Side-chain swaps in an antibody against a DUF1090 protein

Target, a DUF1090 domain-containing protein from Novacetimonas cocois (possibly a single domain of it): MKIRAPFFCLAYLTITCSAIARAEDRFPDDVAVFVHDADICRYLSGEWDSSLPERRKDALTKEIGKKCGDIYERQKRIEEKYSKNQDVMMKLKSYDF

Starting antibody Fv: VH: EVQLLESGGGVVQPGGSLRLSCAASGFRVSDAFINWVRQAPGRGLEWVSAIGGYRDSTYYADSVKGRFTISRDNSKNTLYLQMNSLRAEDTAVYYCAKETPIIYAYSVYELFLYWGQGTLVTVSS VL: DIVMTQSPLSLPVTPGEPASISCRSSQSVVYSNGRNFLDWYLQKPGQSPQLLIYLASNRASGVPDRFSGSGSGTDFTLKISRVEAEDVGVYYCMQGTQDSDTFGQGTRLEIK

The site is mostly helical and highly charged, running from target Asp39 to Glu63, with Leu52 and Pro53 in a loop. Target Arg55 forms salt bridges with heavy-chain Glu99 and light-chain Asp101, while the third heavy-chain binding loop, CDR-H3, lies against target Ile40, Tyr43 and Leu44. Residues are numbered sequentially along each chain.

All structures and binding outcomes here are computational estimates, and none has been measured. Each candidate is made from, and compared with, the best design so far, called the incumbent.

Candidate 1. Heavy-chain Tyr109 only grazes target Arg56, and light-chain Ser100 has no lasting target contact. What happens with heavy-chain Y109L and light-chain S100L together? Result: computed binding goes down, and the starting design stays the incumbent. The model cannot place the variant reliably. Direct contacts do not explain the loss, and either swap could be responsible.

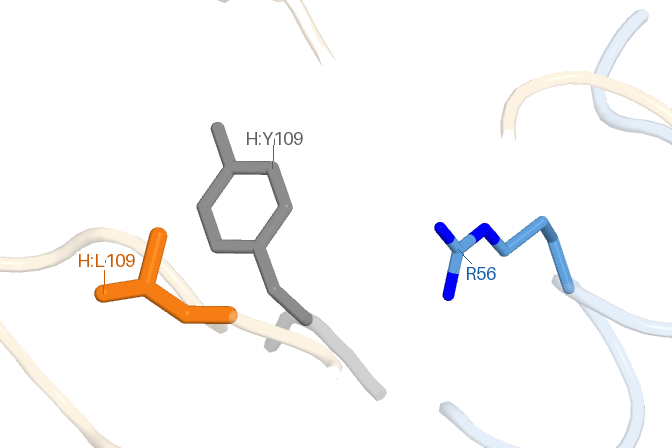
Heavy-chain Y109L beside target Arg56, with the old side chain gray, the new one orange and the target blue. Dashes in these pictures mark polar contacts in a single prediction; only those that persist from model to model count as bonds in the text.

Candidate 2. Heavy-chain Tyr54 rests on target Thr61 and Lys62 and shares a backbone hydrogen bond with Asp58. Heavy-chain Tyr59 lies against target Glu54 and Arg55, hydrogen-bonding to Asp58 and the Arg55 backbone. How do heavy-chain Y54F and Y59N fare? Result: the pair gives a poorer predicted binder with an uncertain pose. Losing the ring at 59 or the hydroxyl at 54 might explain it, but the effects cannot be separated.

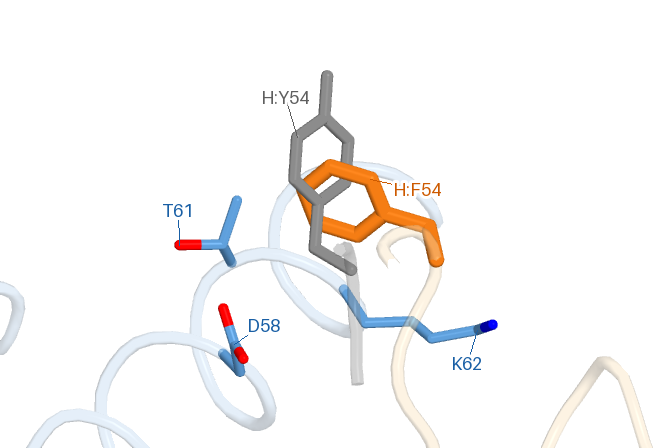
Heavy-chain Y54F, laid onto the earlier pose, with target Asp58, Thr61 and Lys62.

Candidate 3. Heavy-chain Tyr54 covers target Thr61 and Lys62, and heavy-chain Tyr106 leans on target Tyr43. What follows from heavy-chain Y54G plus Y106V? Result: the variant is less likely to bind, by the model, and has no dependable pose. Removing both rings probably costs packing surface, though neither swap can be singled out.

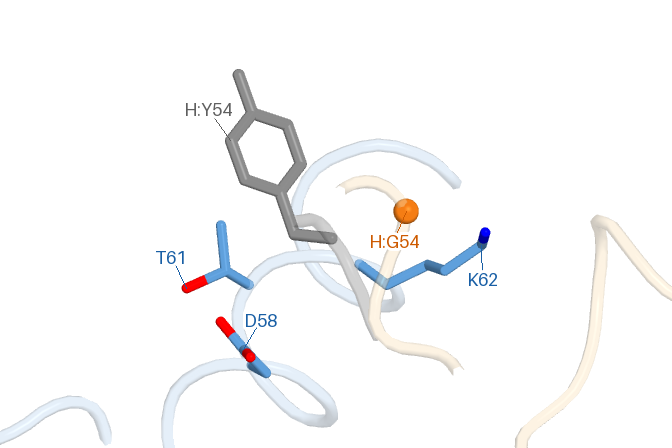
Heavy-chain Y54G, laid onto the earlier pose, with target Asp58, Thr61 and Lys62.

Candidate 4. Heavy-chain Ser107 hydrogen-bonds to target Glu47. What does heavy-chain S107V do? Result: computed binding falls, and the placement becomes uncertain. Valine has no hydroxyl to offer the carboxylate, and its branched side chain may also crowd the spot.

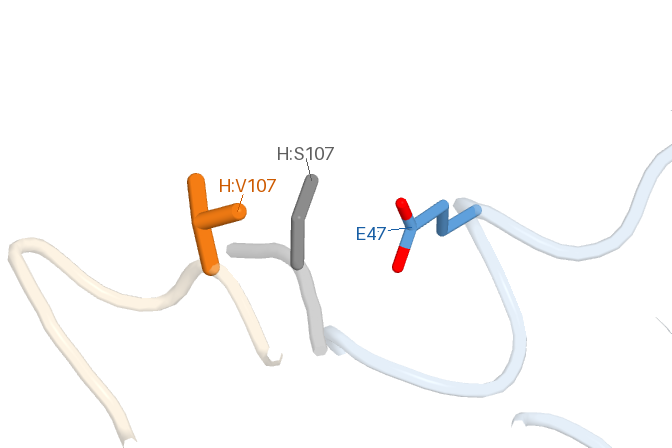
Heavy-chain S107V, laid onto the earlier pose, with target Glu47.

Candidate 5. Heavy-chain Arg55 brushes target Glu54 and Asp58. Light-chain Tyr31 packs against target Leu52 and Arg56 and hydrogen-bonds to the latter. How does heavy-chain R55K combined with light-chain Y31P compare? Result: this is a poorer predicted binder, with no settled pose. Lysine keeps the charge, whereas proline gives up the ring and hydroxyl and constrains the backbone. That makes proline the likelier cause, without isolating it.

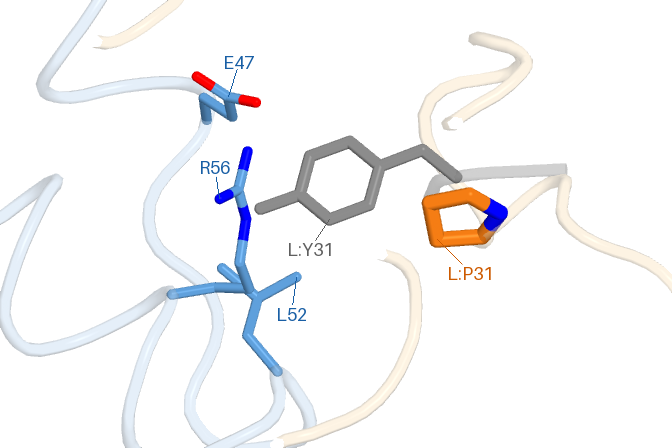
Light-chain Y31P, laid onto the earlier pose, with target Glu47, Leu52 and Arg56.

Candidate 6. Heavy-chain Gly53 makes only faint contact with target Asp58, Ala59 and Lys62. What is the effect of heavy-chain G53R? Result: computed binding goes up sharply, and this becomes the incumbent. The arginine forms a salt bridge with target Asp58 and packs against Lys62, apparently filling space that glycine leaves empty. Heavy-chain Ile103 now reaches target Glu63, and heavy-chain Tyr106 reaches target Asp39 and Ile40. These gains seem to outweigh the lost backbone hydrogen bonds of heavy-chain Ser30 and Tyr54 and the lost packing of heavy-chain Phe33 on target Ala59.

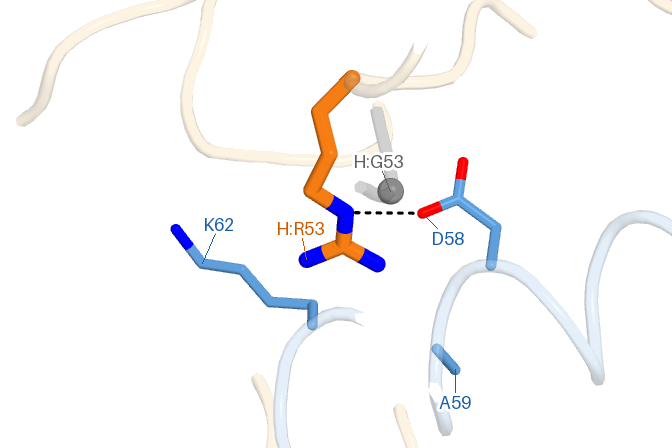
Heavy-chain G53R with target Asp58, Ala59 and Lys62.

Candidate 7. Light-chain Asn33 just skims target Glu47. How does the incumbent, now carrying heavy-chain Arg53, respond to light-chain N33K? Result: the variant is far less likely to bind, by the model, and cannot be placed with confidence. A lysine near a glutamate might seem attractive, but proximity does not guarantee a salt bridge. The faint original contact does not explain so large a loss.

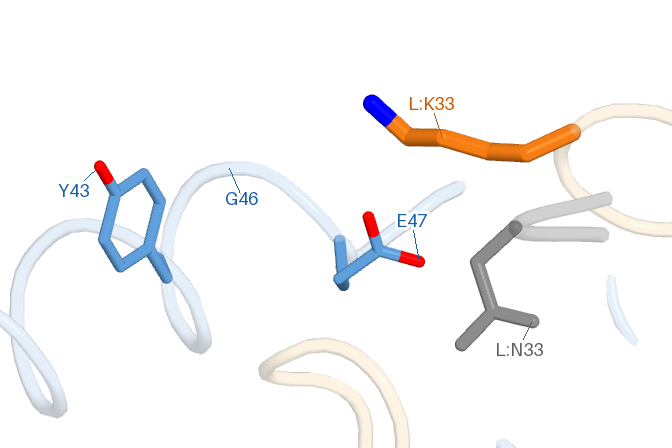
Light-chain N33K with target Tyr43, Gly46 and Glu47.

Candidate 8. Heavy-chain Gly52 has no persistent target contact, while heavy-chain Ser107 now hydrogen-bonds to target Glu47 and Arg56. What comes of heavy-chain G52S with S107N? Result: computed binding drops steeply, and no reliable pose emerges. Asparagine is polar but may be too long to reproduce serine's bonds. The swap at 52 could also contribute.

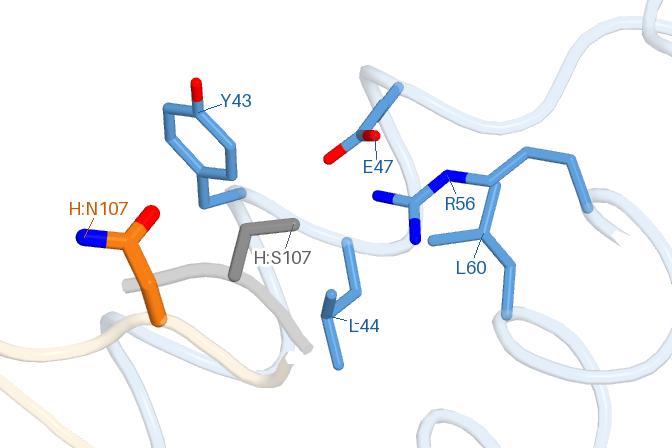
Heavy-chain S107N, laid onto the earlier pose, with target Tyr43, Leu44, Glu47, Arg56 and Leu60.

Candidate 9. Heavy-chain Arg53 pairs with target Asp58 and lies against Lys62, and heavy-chain Tyr59 now only packs against target Glu54 and Arg55. Where do heavy-chain R53Y and Y59F lead? Result: the variant is a better predicted binder, and both swaps pass into the new incumbent. Tyr53 covers target Asp58, Ala59 and Lys62, with a backbone hydrogen bond to Asp58, and Phe59 preserves the earlier packing. Heavy-chain Ser57 regains a hydrogen bond to target Asp58. Heavy-chain Tyr54 packs against target Thr61 and bonds to the Lys62 backbone, while heavy-chain Val108 loses touch with target Leu44 and Leu60. Filling the space at 53 may matter more than charge, although the credit cannot be divided between the swaps.

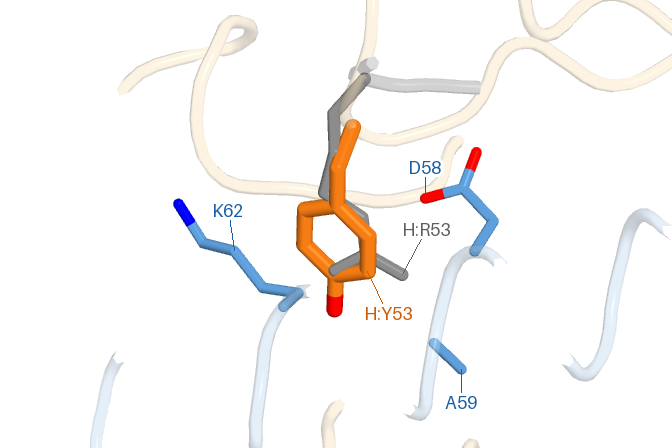
Heavy-chain R53Y with target Asp58, Ala59 and Lys62.

Candidate 10. Heavy-chain Ser107 sits against target Tyr43 and bonds to Glu47 and Arg56. What does heavy-chain S107H bring? Result: it yields a much poorer predicted binder whose pose is unresolved. Histidine can hydrogen-bond, but its ring is probably too bulky. Together with valine and asparagine, it suggests a tight, polar niche suited to serine.

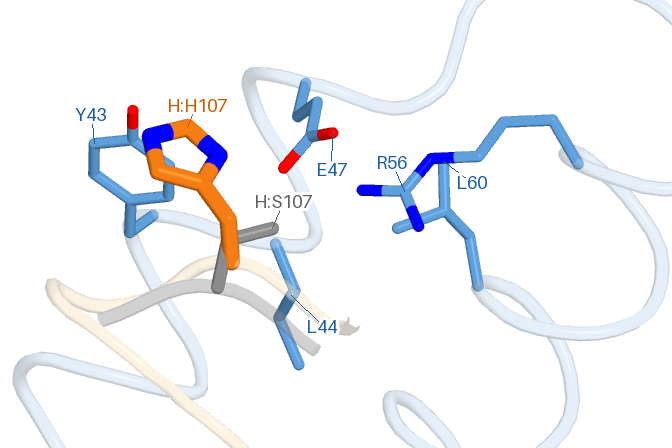
Heavy-chain S107H, laid onto the earlier pose, with target Tyr43, Leu44, Glu47, Arg56 and Leu60.

Candidate 11. Light-chain Tyr31 now packs against target Glu47, Leu52 and Arg56, hydrogen-bonding to both charged residues. How does light-chain Y31Q perform? Result: computed binding goes down. Glutamine keeps only the packing against Arg56. Heavy-chain Ile103 picks up target Lys67, and heavy-chain Val108 recovers target Leu44 and Leu60, but this does not compensate. Tyrosine probably suits the spot because it offers a broad ring and a well-placed hydroxyl together.

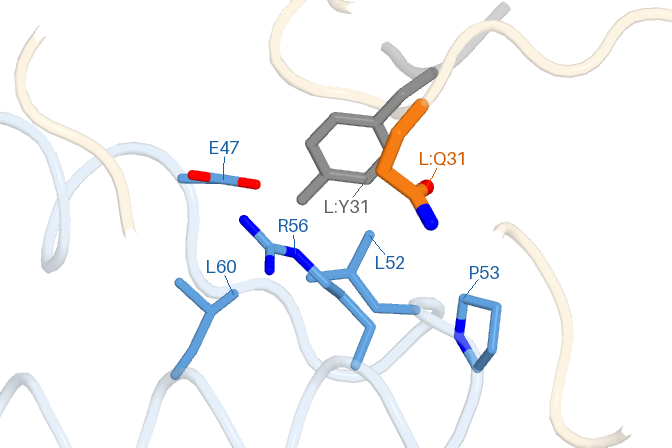
Light-chain Y31Q with target Glu47, Leu52, Pro53, Arg56 and Leu60.

Candidate 12. Heavy-chain Gly52 lightly touches target Asp58, and light-chain Asn33 grazes target Tyr43 and Glu47. What happens under heavy-chain G52Y and light-chain N33H? Result: by the model, binding is much less likely, and the pose is uncertain. Both swaps add bulk, so crowding is plausible. It would fit the earlier losses involving these positions, but either swap could be the cause.

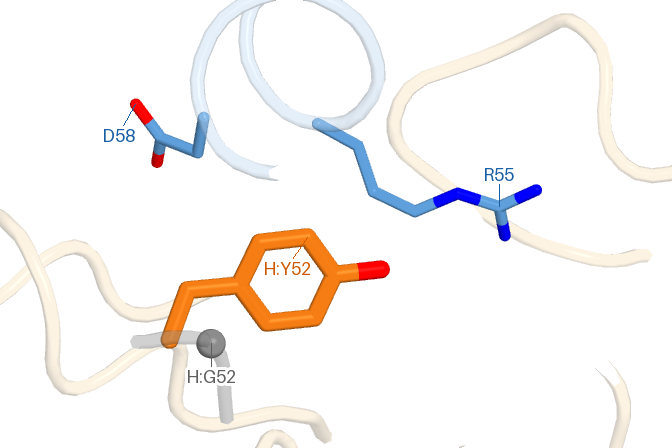
Heavy-chain G52Y with target Arg55 and Asp58.

Candidate 13. Light-chain Asp99 lies against target Pro53 and Glu54 and hydrogen-bonds to the backbone of Glu54 and Arg55. Its own backbone also bonds to target Arg55. What does light-chain D99P change? Result: computed binding falls a long way, leaving no trustworthy pose. Proline has no carboxylate to accept hydrogen bonds and may reshape the loop, which would undo this network.

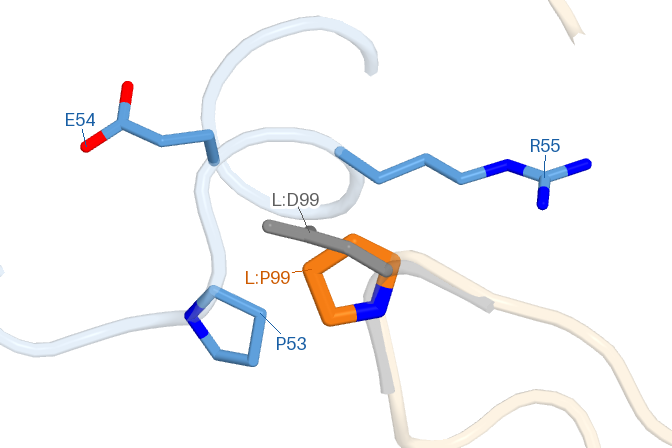
Light-chain D99P, laid onto the earlier pose, with target Pro53, Glu54 and Arg55.

Candidate 14. Heavy-chain Tyr109 still makes only glancing contact with target Arg56. How does heavy-chain Y109D turn out? Result: the variant is a far poorer predicted binder and lacks a reliable pose, despite the nearby opposite charge. Target contacts do not account for this. The tyrosine ring may instead support the shape of CDR-H3.

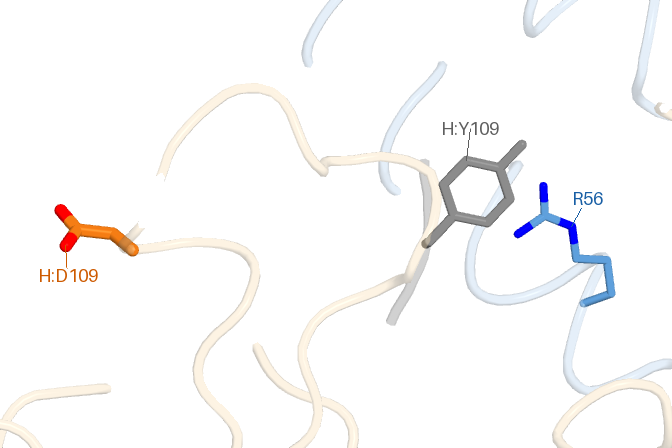
Heavy-chain Y109D, laid onto the earlier pose, with target Arg56.

Candidate 15. Heavy-chain Ile103 packs against target Ile40 and Glu63, and heavy-chain Tyr109 grazes target Arg56. What do heavy-chain I103L and Y109N do together? Result: computed binding goes down sharply. Leu103 keeps only target Ile40, and Asn109 has no stable contact. Light-chain Asn33 gains a hydrogen bond to target Glu47, but light-chain Tyr31 loses its own. Bonds from heavy-chain Ser107 to target Arg56 and from heavy-chain Tyr54 to the target Lys62 backbone also disappear. Such scattered changes fit a supporting role for Tyr109, though Leu103 may share the responsibility.

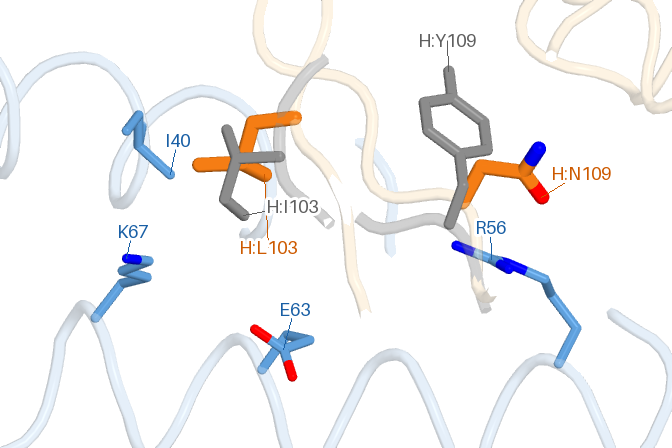
Heavy-chain I103L and Y109N with target Ile40, Arg56, Glu63 and Lys67.

The best design overall is candidate 9, which differs from the start by heavy-chain G53Y and Y59F. It is a far better predicted binder, with a confidently modelled interface.

Final antibody Fv: VH: EVQLLESGGGVVQPGGSLRLSCAASGFRVSDAFINWVRQAPGRGLEWVSAIGYYRDSTFYADSVKGRFTISRDNSKNTLYLQMNSLRAEDTAVYYCAKETPIIYAYSVYELFLYWGQGTLVTVSS VL: DIVMTQSPLSLPVTPGEPASISCRSSQSVVYSNGRNFLDWYLQKPGQSPQLLIYLASNRASGVPDRFSGSGSGTDFTLKISRVEAEDVGVYYCMQGTQDSDTFGQGTRLEIK

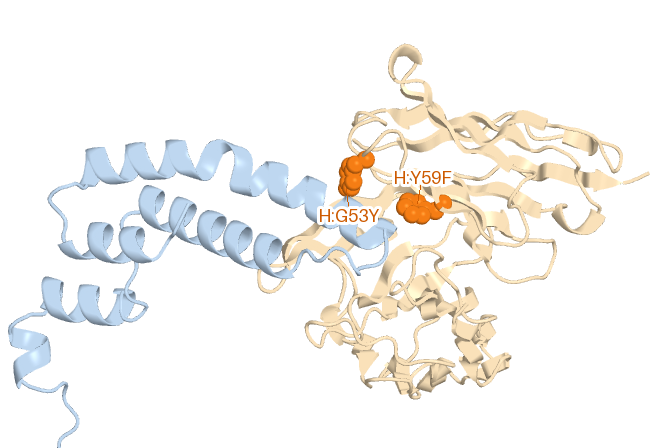
The final complex, with the target pale blue, the antibody pale orange and side chains that differ from the start as orange spheres.

Against this target, the predictions favor a large side chain at heavy-chain 53 to cover target Asp58, Ala59 and Lys62. Arginine serves, and tyrosine does better when accompanied by heavy-chain Phe59, whose ring lies on target Glu54 and Arg55. Around target Glu47 and Arg56, they favor the small hydroxyl side chain of heavy-chain Ser107 and the ring and hydroxyl of light-chain Tyr31.

Target Arg55 is held by acidic partners: light-chain Asp99 at its backbone, and heavy-chain Glu99 and light-chain Asp101, neither of them varied, through salt bridges. Heavy-chain Tyr54, Ile103 and Tyr106 supply further packing and seem worth keeping, though they were changed only in pairs of swaps.

The predictions argue against enlarging heavy-chain Ser107, putting proline into the light-chain contact positions, or adding a charge merely because an opposite one is near. They also favor leaving heavy-chain Tyr109, light-chain Asn33 and, less certainly, heavy-chain Gly52 alone, however little these residues touch the target.